The target is TsaE, a tRNA threonylcarbamoyladenosine biosynthesis protein from Bacteroidota.

Target sequence: MTENNFSQKITTLKGLEKAAKQLIDWFPDQRVFAFYGKMGAGKTTFIQAVCRILGTPDNVTSPTFALINEYKTETGNSIFHFDFYRIKDMEEAFDLGYEDYFYSGQHCLIEWPEKIEPLLPPKYVEVKIEVGKDEERFLSAKLV

Starting nanobody, numbered sequentially along the chain: EVQLVESGGGLVQAGGSLRLSCVASGIPDNLHAFAWYRQPPGNERDWVATIFKDRSAYADSVKGRFTVSRDNAKNTLYLQMNSLEPEDTATYYCWDPQDYIWGQGTLVTVSS

Predicted complex (target, then binder):
């Protein structure tokens, strides 16, 4: 478990949950996870699974217009879920107060991180979701 | 090749001030974000401040005491540190996220 890379093929909903658990277990000390993938690749669906693994009973939806949602876990911790798809420029992240979340020590699950890539911490988990044949999904992740 | 060189560290008494500099040997522009981090003895690196264009963000522990700025004519980033406390003792690093480059660090020691 000392390698920076991890990959999984996902073909079922049960496989999705397993992959989410494996992602979290592979990077147990990491909090910032940046999710890359084309629109429709399943980023939000996978993030829902990650949130369940982290222990939130909340309904997880993409915060595309609000830029950020906060979910509470059963232990009282927070999960911050970002979607930067509609951000106009990187200055908006400063208006949001992004630093209050990225440096909080709480889990940050970030969709469309390429919109604010220079603001990411120097160490984060890069998660890529690719679509294969027959709607198969390939998840890969590495520590940056 | 871009290099970052920090300077200005030293020993200072609590309540004092110090100004750190980070000289970038490449030609950074306002389109680059730059950050200051610090590593207290025996601890992990902690984020201090980020600057992008006319925007800046600060860790809660330094808000109101530290100011980040840049001088594009000199290719230099500054960290003005006021009202220093012993907890500010650390090696301070400049970070360029676009080039993935750290400076070598400059040691700041705050004595009581």
């Amino acid at each position: 478990m000392t390698e920076n890379n991890f990959s999984q093929k996902i073909t079922t909903l049960k496989g999705l949950e397993k992959a989410a658990k494996q992602l979290i277990d592979w990077f147990p000390d990491q909090r910032v996870f940046a999710f890359y993938g084309k629109m429709g690749a399943g980023k939000t669906t996978f993030i829902q699974a990650v949130c369940r693994i982290l222990g939130t009973p909340d309904n997880v939806t993409s915060p595309t217009f609000a830029l950020i949602n906060e979910y509470k876990t059963e232990t009282g911790n927070s999960i911050f879920h970002f979607d930067f798809y509609r951000i106009k420029d990187m200055e908006e992240a400063f208006d949001l107060g992004y630093e209050d979340y990225f440096y909080s020590g709480q889990h940050c699950l970030i969709e469309w991180p390429e919109k604010i890539e220079p603001l990411l911490p120097p160490k984060y988990v890069e998660v890529k979701i690719e679509v294969g044949k027959d709607e198969e999904r390939f998840l890969s992740a590495k520590l940056v | 090749e871009v290099q970052l060189v920090e300077s200005g560290g030293g020993l200072v008494q609590a309540g004092g001030s110090l100004r750190l500099s980070c000289v970038a040997s490449g030609i950074p522009d306002n389109l680059h974000a730059f950050a200051w981090y610090r590593q207290p003895p025996g601890n992990e690196r902690d984020w201090v401040a980020t600057i992008f264009k006319d925007r800046s963000a600060y860790a809660d522990s330094v808000k109101g005491r530290f100011t980040v700025s840049r001088d594009n004519a000199k290719n230099t980033l500054y960290l003005q540190m006021n009202s220093l406390e012993p907890e500010d003792t650390a090696t301070y690093y400049c970070w360029d996220p676009q080039d993935y480059i750290w400076g070598q660090g400059t040691l700041v020691t705050v004595s009581s």

All structures and binding effects here are computed, and would need experiments to confirm them.

The first round makes two mutations in the nanobody's CDR2, F52Y and S56T, and the pair comes out ahead in the prediction. Tyrosine keeps phenylalanine's contacts with the target's M90, E91 and F94 and adds a hydrogen bond to its D89. The binder's K53 also gains a salt bridge to D89, while its R55 loses a hydrogen bond to the target's E91 backbone. Position 56 only grazes the target either way, so the tyrosine is the likelier cause, though the two are not tested separately. With both mutations, this becomes the working design.

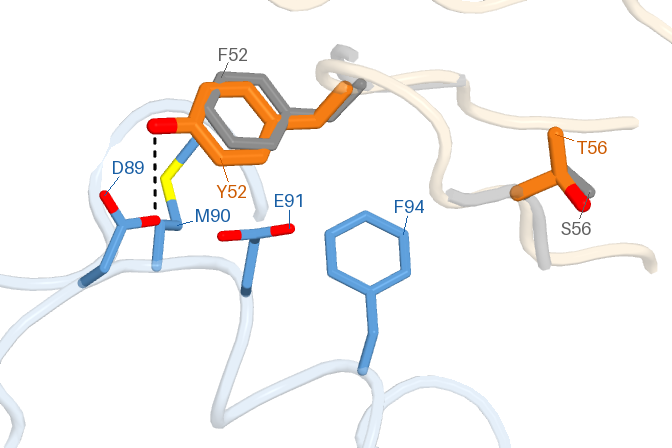
F52Y and S56T beside the target's D89, M90, E91 and F94, with old side chains in gray, new ones in orange and target residues in blue. Only one of the repeated predictions is pictured each time, with dashes for its possible hydrogen bonds; some don't hold up in repeat predictions, and the text doesn't count them.

Next come Y52F and K53A, and computed binding goes down. Phenylalanine cannot hydrogen-bond to the target's D89, and alanine gives up lysine's salt bridges to D89 and E91. The binder's R55 recovers its backbone hydrogen bond, but that seems poor compensation for leaving this acidic patch with fewer partners.

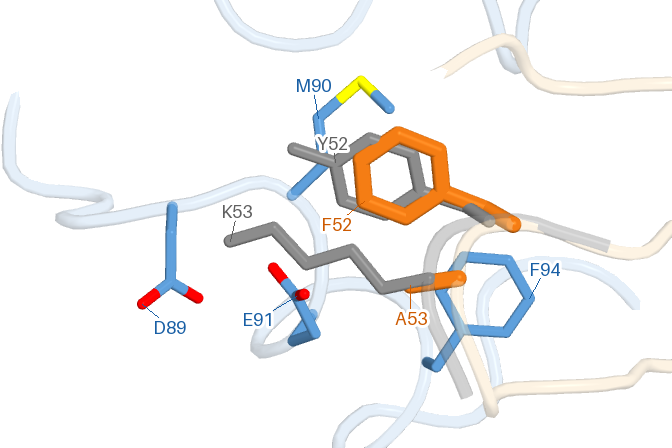
Y52F and K53A with the target's D89, M90, E91 and F94.

Y100R, in CDR3, is predicted to boost binding. In the working design the tyrosine has no steady contact, whereas arginine hydrogen-bonds to the backbone of the target's P122. Its long side chain ends in several hydrogen-bond donors, which suits a backbone carbonyl in a loop. R100 joins the working design.

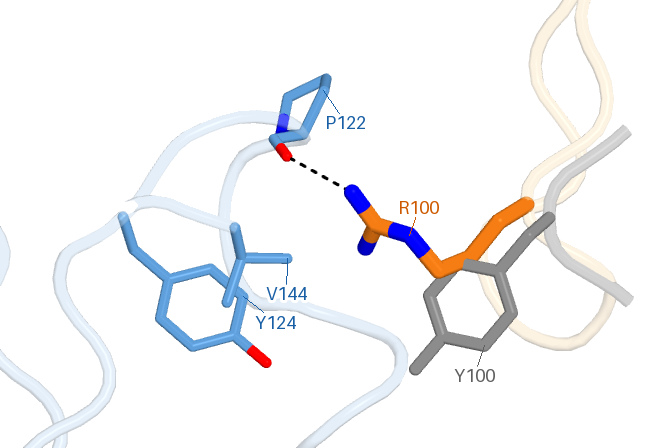
Y100R near the target's P122, Y124 and V144.

D54K, in CDR2, leaves the prediction about where it was. Neither side chain makes lasting contact with the target, which may be why reversing the charge matters so little. The working design keeps D54.

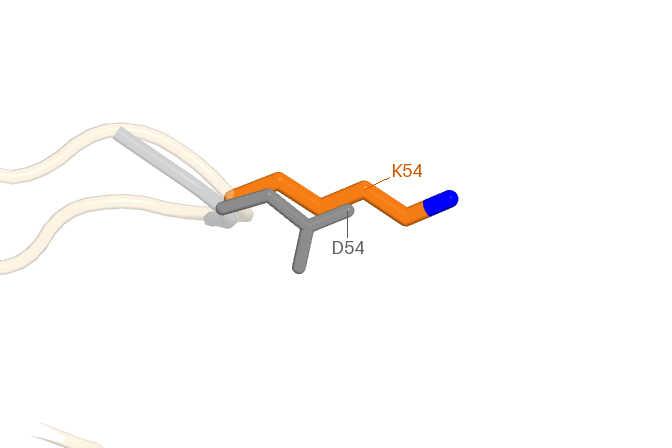
D54K, with no target residue close enough to draw.

With R55G, the design ranks far lower. Arginine lies against the target's E91 and F94 and forms a salt bridge with its D95. Glycine has no side chain for either job and may also loosen CDR2. The variant cannot be placed on the target with confidence, so its contacts are unknown.

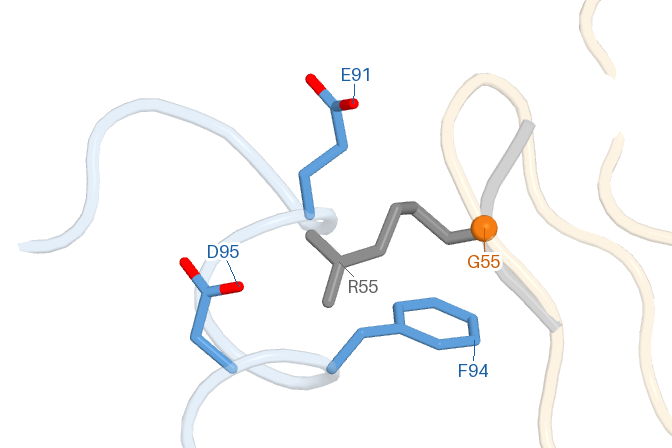
The R55G variant laid onto the earlier design's pose, with the target's E91, F94 and D95.

Y58W, also in CDR2, makes no real difference to computed binding. The larger ring only brushes the target's E99, just as tyrosine does, and Y58 stays.

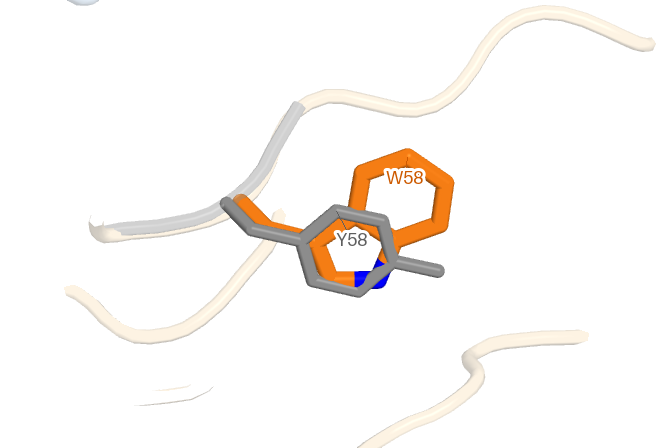
Y58W, with no target residue near enough to show.

R100K comes out behind in the prediction. Lysine keeps the positive charge but loses the hydrogen bond to the target's P122 backbone and finds no stable replacement, although the binder's Y52 picks up extra contact with the target's D89. Arginine's reach and geometry appear to matter more than charge alone.

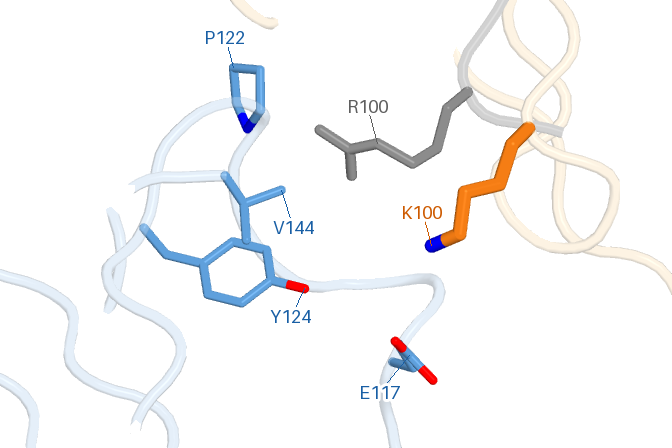
R100K among the target's E117, P122, Y124 and V144.

The following round pairs T50F with K53Y in CDR2, and computed binding falls sharply. Phenylalanine presses against the target's F94 and L119, which threonine hardly reaches, but tyrosine at 53 loses both salt bridges and all steady contact. The binder's R55 gains a salt bridge to the target's E91, while Y52 comes away from E91 and A57 from F94. The lost charge, crowding by the new ring at 50, or both could be responsible.

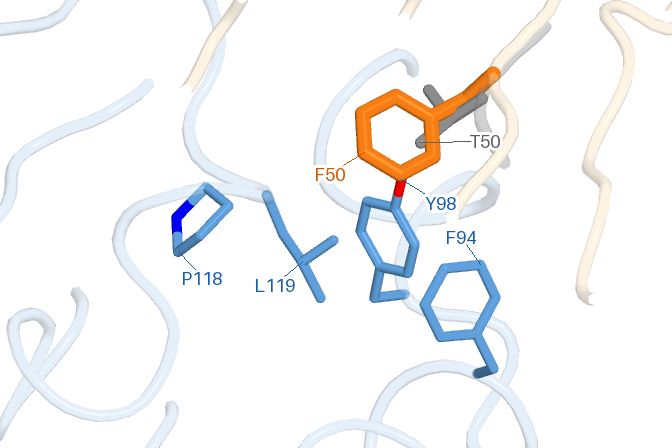
T50F with the target's F94, Y98, P118 and L119.

L31G and R55H together rank about level with the working design. Position 31, in CDR1, stays clear of the target. Histidine at 55 drops the salt bridge to the target's D95 but still rests against E91 and F94, and it hydrogen-bonds to E91, which the binder's K53 now lets go. This suggests that another polar side chain can stand in for arginine. Neither mutation is kept.

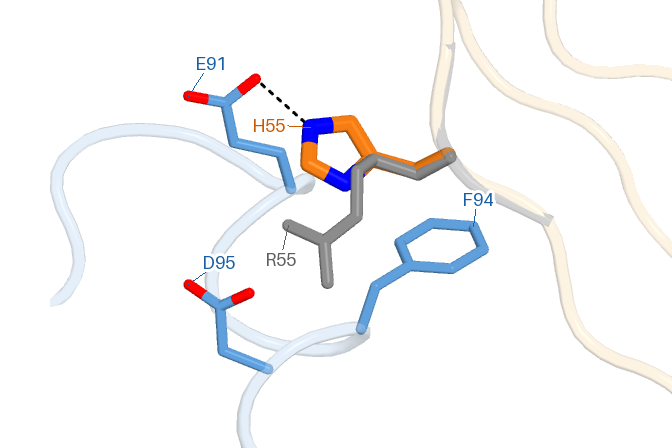
R55H beside the target's E91, F94 and D95.

Combining Y52V with R100K is predicted to diminish binding greatly. Of tyrosine's four target partners, the small valine retains only F94, and the binder's K53 loses its salt bridge to D89. Lysine at 100 again misses the target's P122 backbone, merely skimming Y124 and V144. R100K alone costs less, so the valine probably adds to the loss.

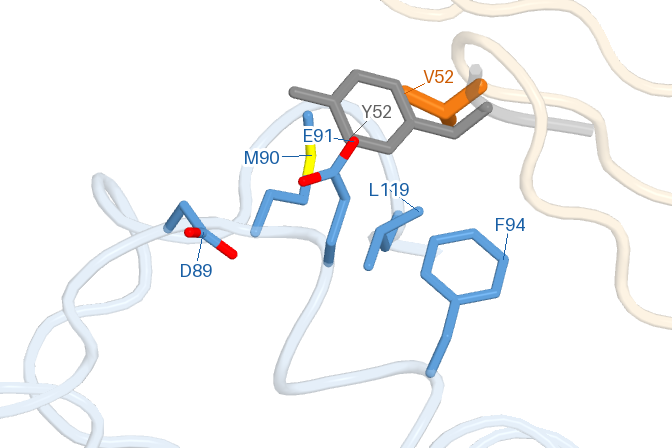
Y52V with the target's D89, M90, E91, F94 and L119.

Y58F leaves computed binding essentially unchanged. With or without its hydroxyl, the ring makes only glancing contact with the target's E99, so the position seems indifferent to the choice of aromatic. The working design stays as it is.

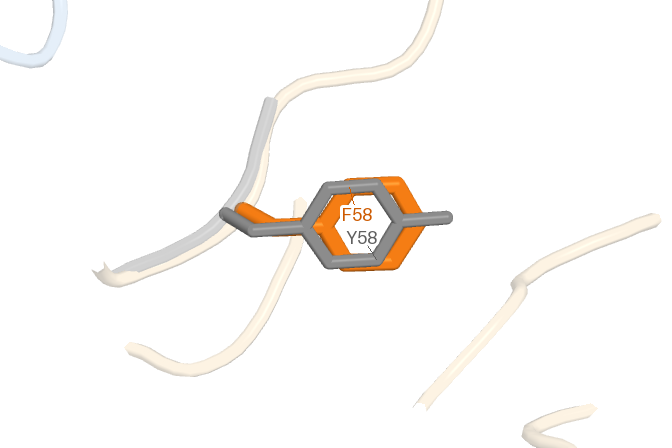
Y58F, with no target residue within drawing distance.

Q98T, in CDR3, also ranks about the same. Glutamine has no steady partner in the working design, and threonine only just reaches the target's P118, apparently too lightly to matter. Q98 remains.

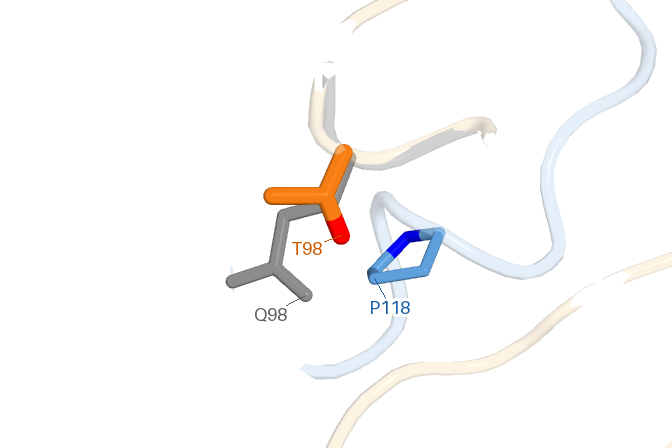
Q98T next to the target's P118.

Y52L with R55Y is inferior by the score. Leucine still covers the target's M90, E91 and F94, and tyrosine at 55 still meets E91 and F94. What disappears is polar: the hydrogen bond from 52 to D89 and the salt bridges from 55 to D95 and from the binder's K53 to D89. Covering this acidic surface does not appear to be enough.

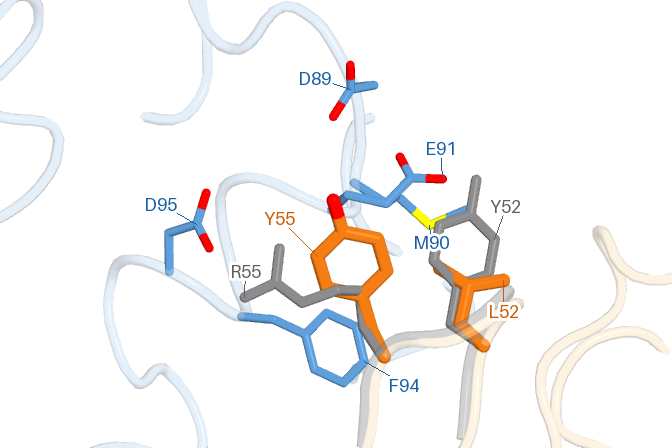
Y52L and R55Y with the target's D89, M90, E91, F94 and D95.

The pair Y52D and R55L ranks lower. Aspartate touches only the target's F94 and brings a negative charge toward an already acidic patch. Leucine lies against the target's M90, E91 and F94 but cannot pair with D95, and the binder's K53 loses both salt bridges. Repulsion and lost charge pairing are plausible causes, though the blame cannot be divided between the mutations.

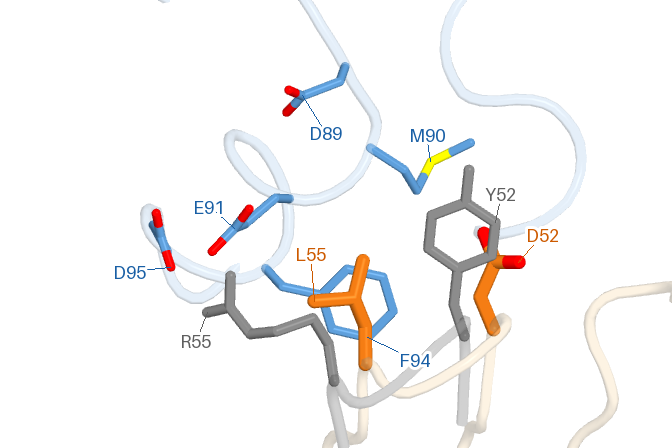
Y52D and R55L with the target's D89, M90, E91, F94 and D95.

When R55Y is joined by A57R in CDR2, computed binding goes down. Arginine at 57 keeps alanine's contacts with the target's F94 and E99, adding a hydrogen bond to the F94 backbone and a salt bridge to E99. Tyrosine at 55 again forfeits the salt bridge to D95. The new bonds look favorable, so the contacts do not fully explain the drop.

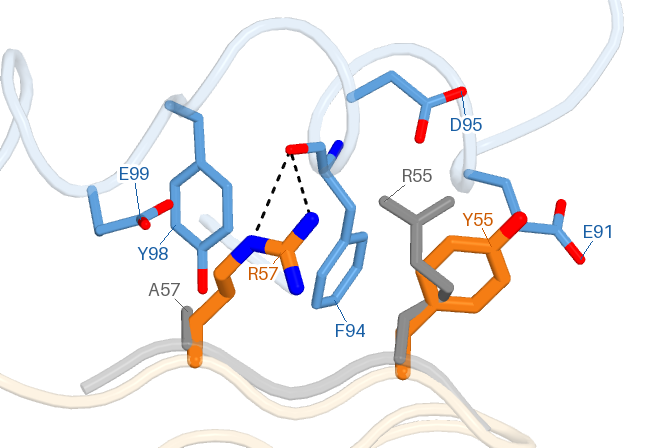
R55Y and A57R with the target's E91, F94, D95, Y98 and E99.

Y52L and the CDR3 mutation P97Q together come out far behind in the prediction. Leucine holds the target's M90 and F94 but loses E91 and the hydrogen bond to D89, and the binder's K53 also parts from D89. Glutamine keeps proline's contact with the target's P118 and hydrogen-bonds to the L120 backbone, while the binder's A33 and R100 settle against P118 and P122, respectively. The losses around D89 may outweigh these gains, and removing proline may also make CDR3 less rigid.

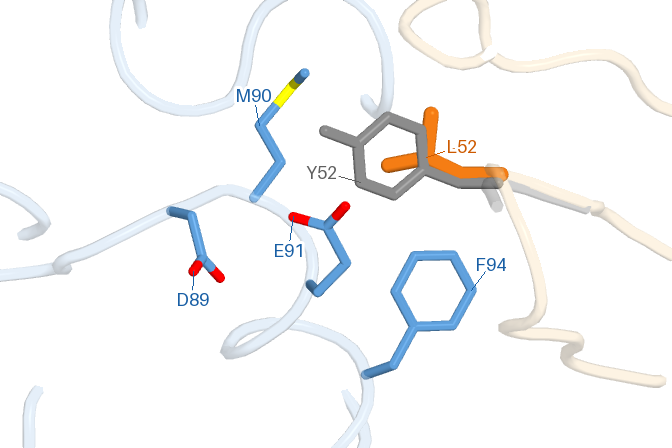
Y52L beside the target's D89, M90, E91 and F94.

The best design overall carries F52Y, S56T and Y100R. It ranks far higher than the starting nanobody, and its interface is modelled with confidence.

Final sequence: EVQLVESGGGLVQAGGSLRLSCVASGIPDNLHAFAWYRQPPGNERDWVATIYKDRTAYADSVKGRFTVSRDNAKNTLYLQMNSLEPEDTATYYCWDPQDRIWGQGTLVTVSS

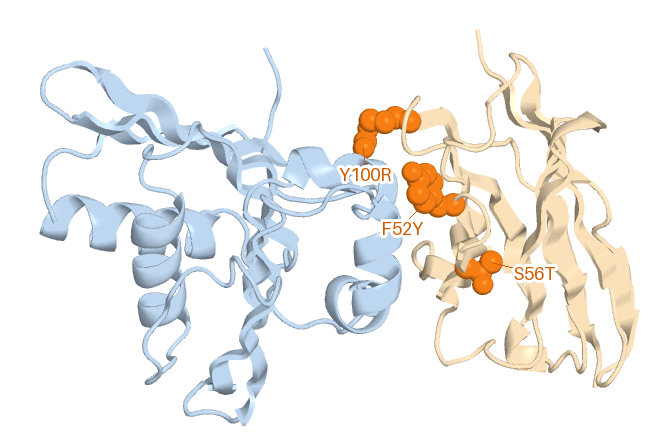
The final complex, with the target in pale blue, the binder in pale orange and side chains that differ from the start as orange spheres.

On this target, the predictions favor a CDR2 that both covers the hydrophobic M90 and F94 and answers the acidic D89, E91 and D95. In the binder, that means tyrosine at 52 for its ring and hydroxyl, lysine at 53 for its charge, and a sizeable polar side chain at 55, either arginine or possibly histidine. In CDR3, they favor arginine at 100, which reaches the target's P122 backbone.

The rest of the modelled interface is less explored. The binder's Y37, W95 and W102 gather around the target's P122, Y37 and W47 meet its Y103, A57 lies against F94 and E99, and P97 sits on P118. The substitutions tried at binder positions 54, 58 and 98 change little. The predictions argue against glycine at 55, lysine at 100, and combinations that give up the polar bonds from 52 and 53, even when they add contacts elsewhere.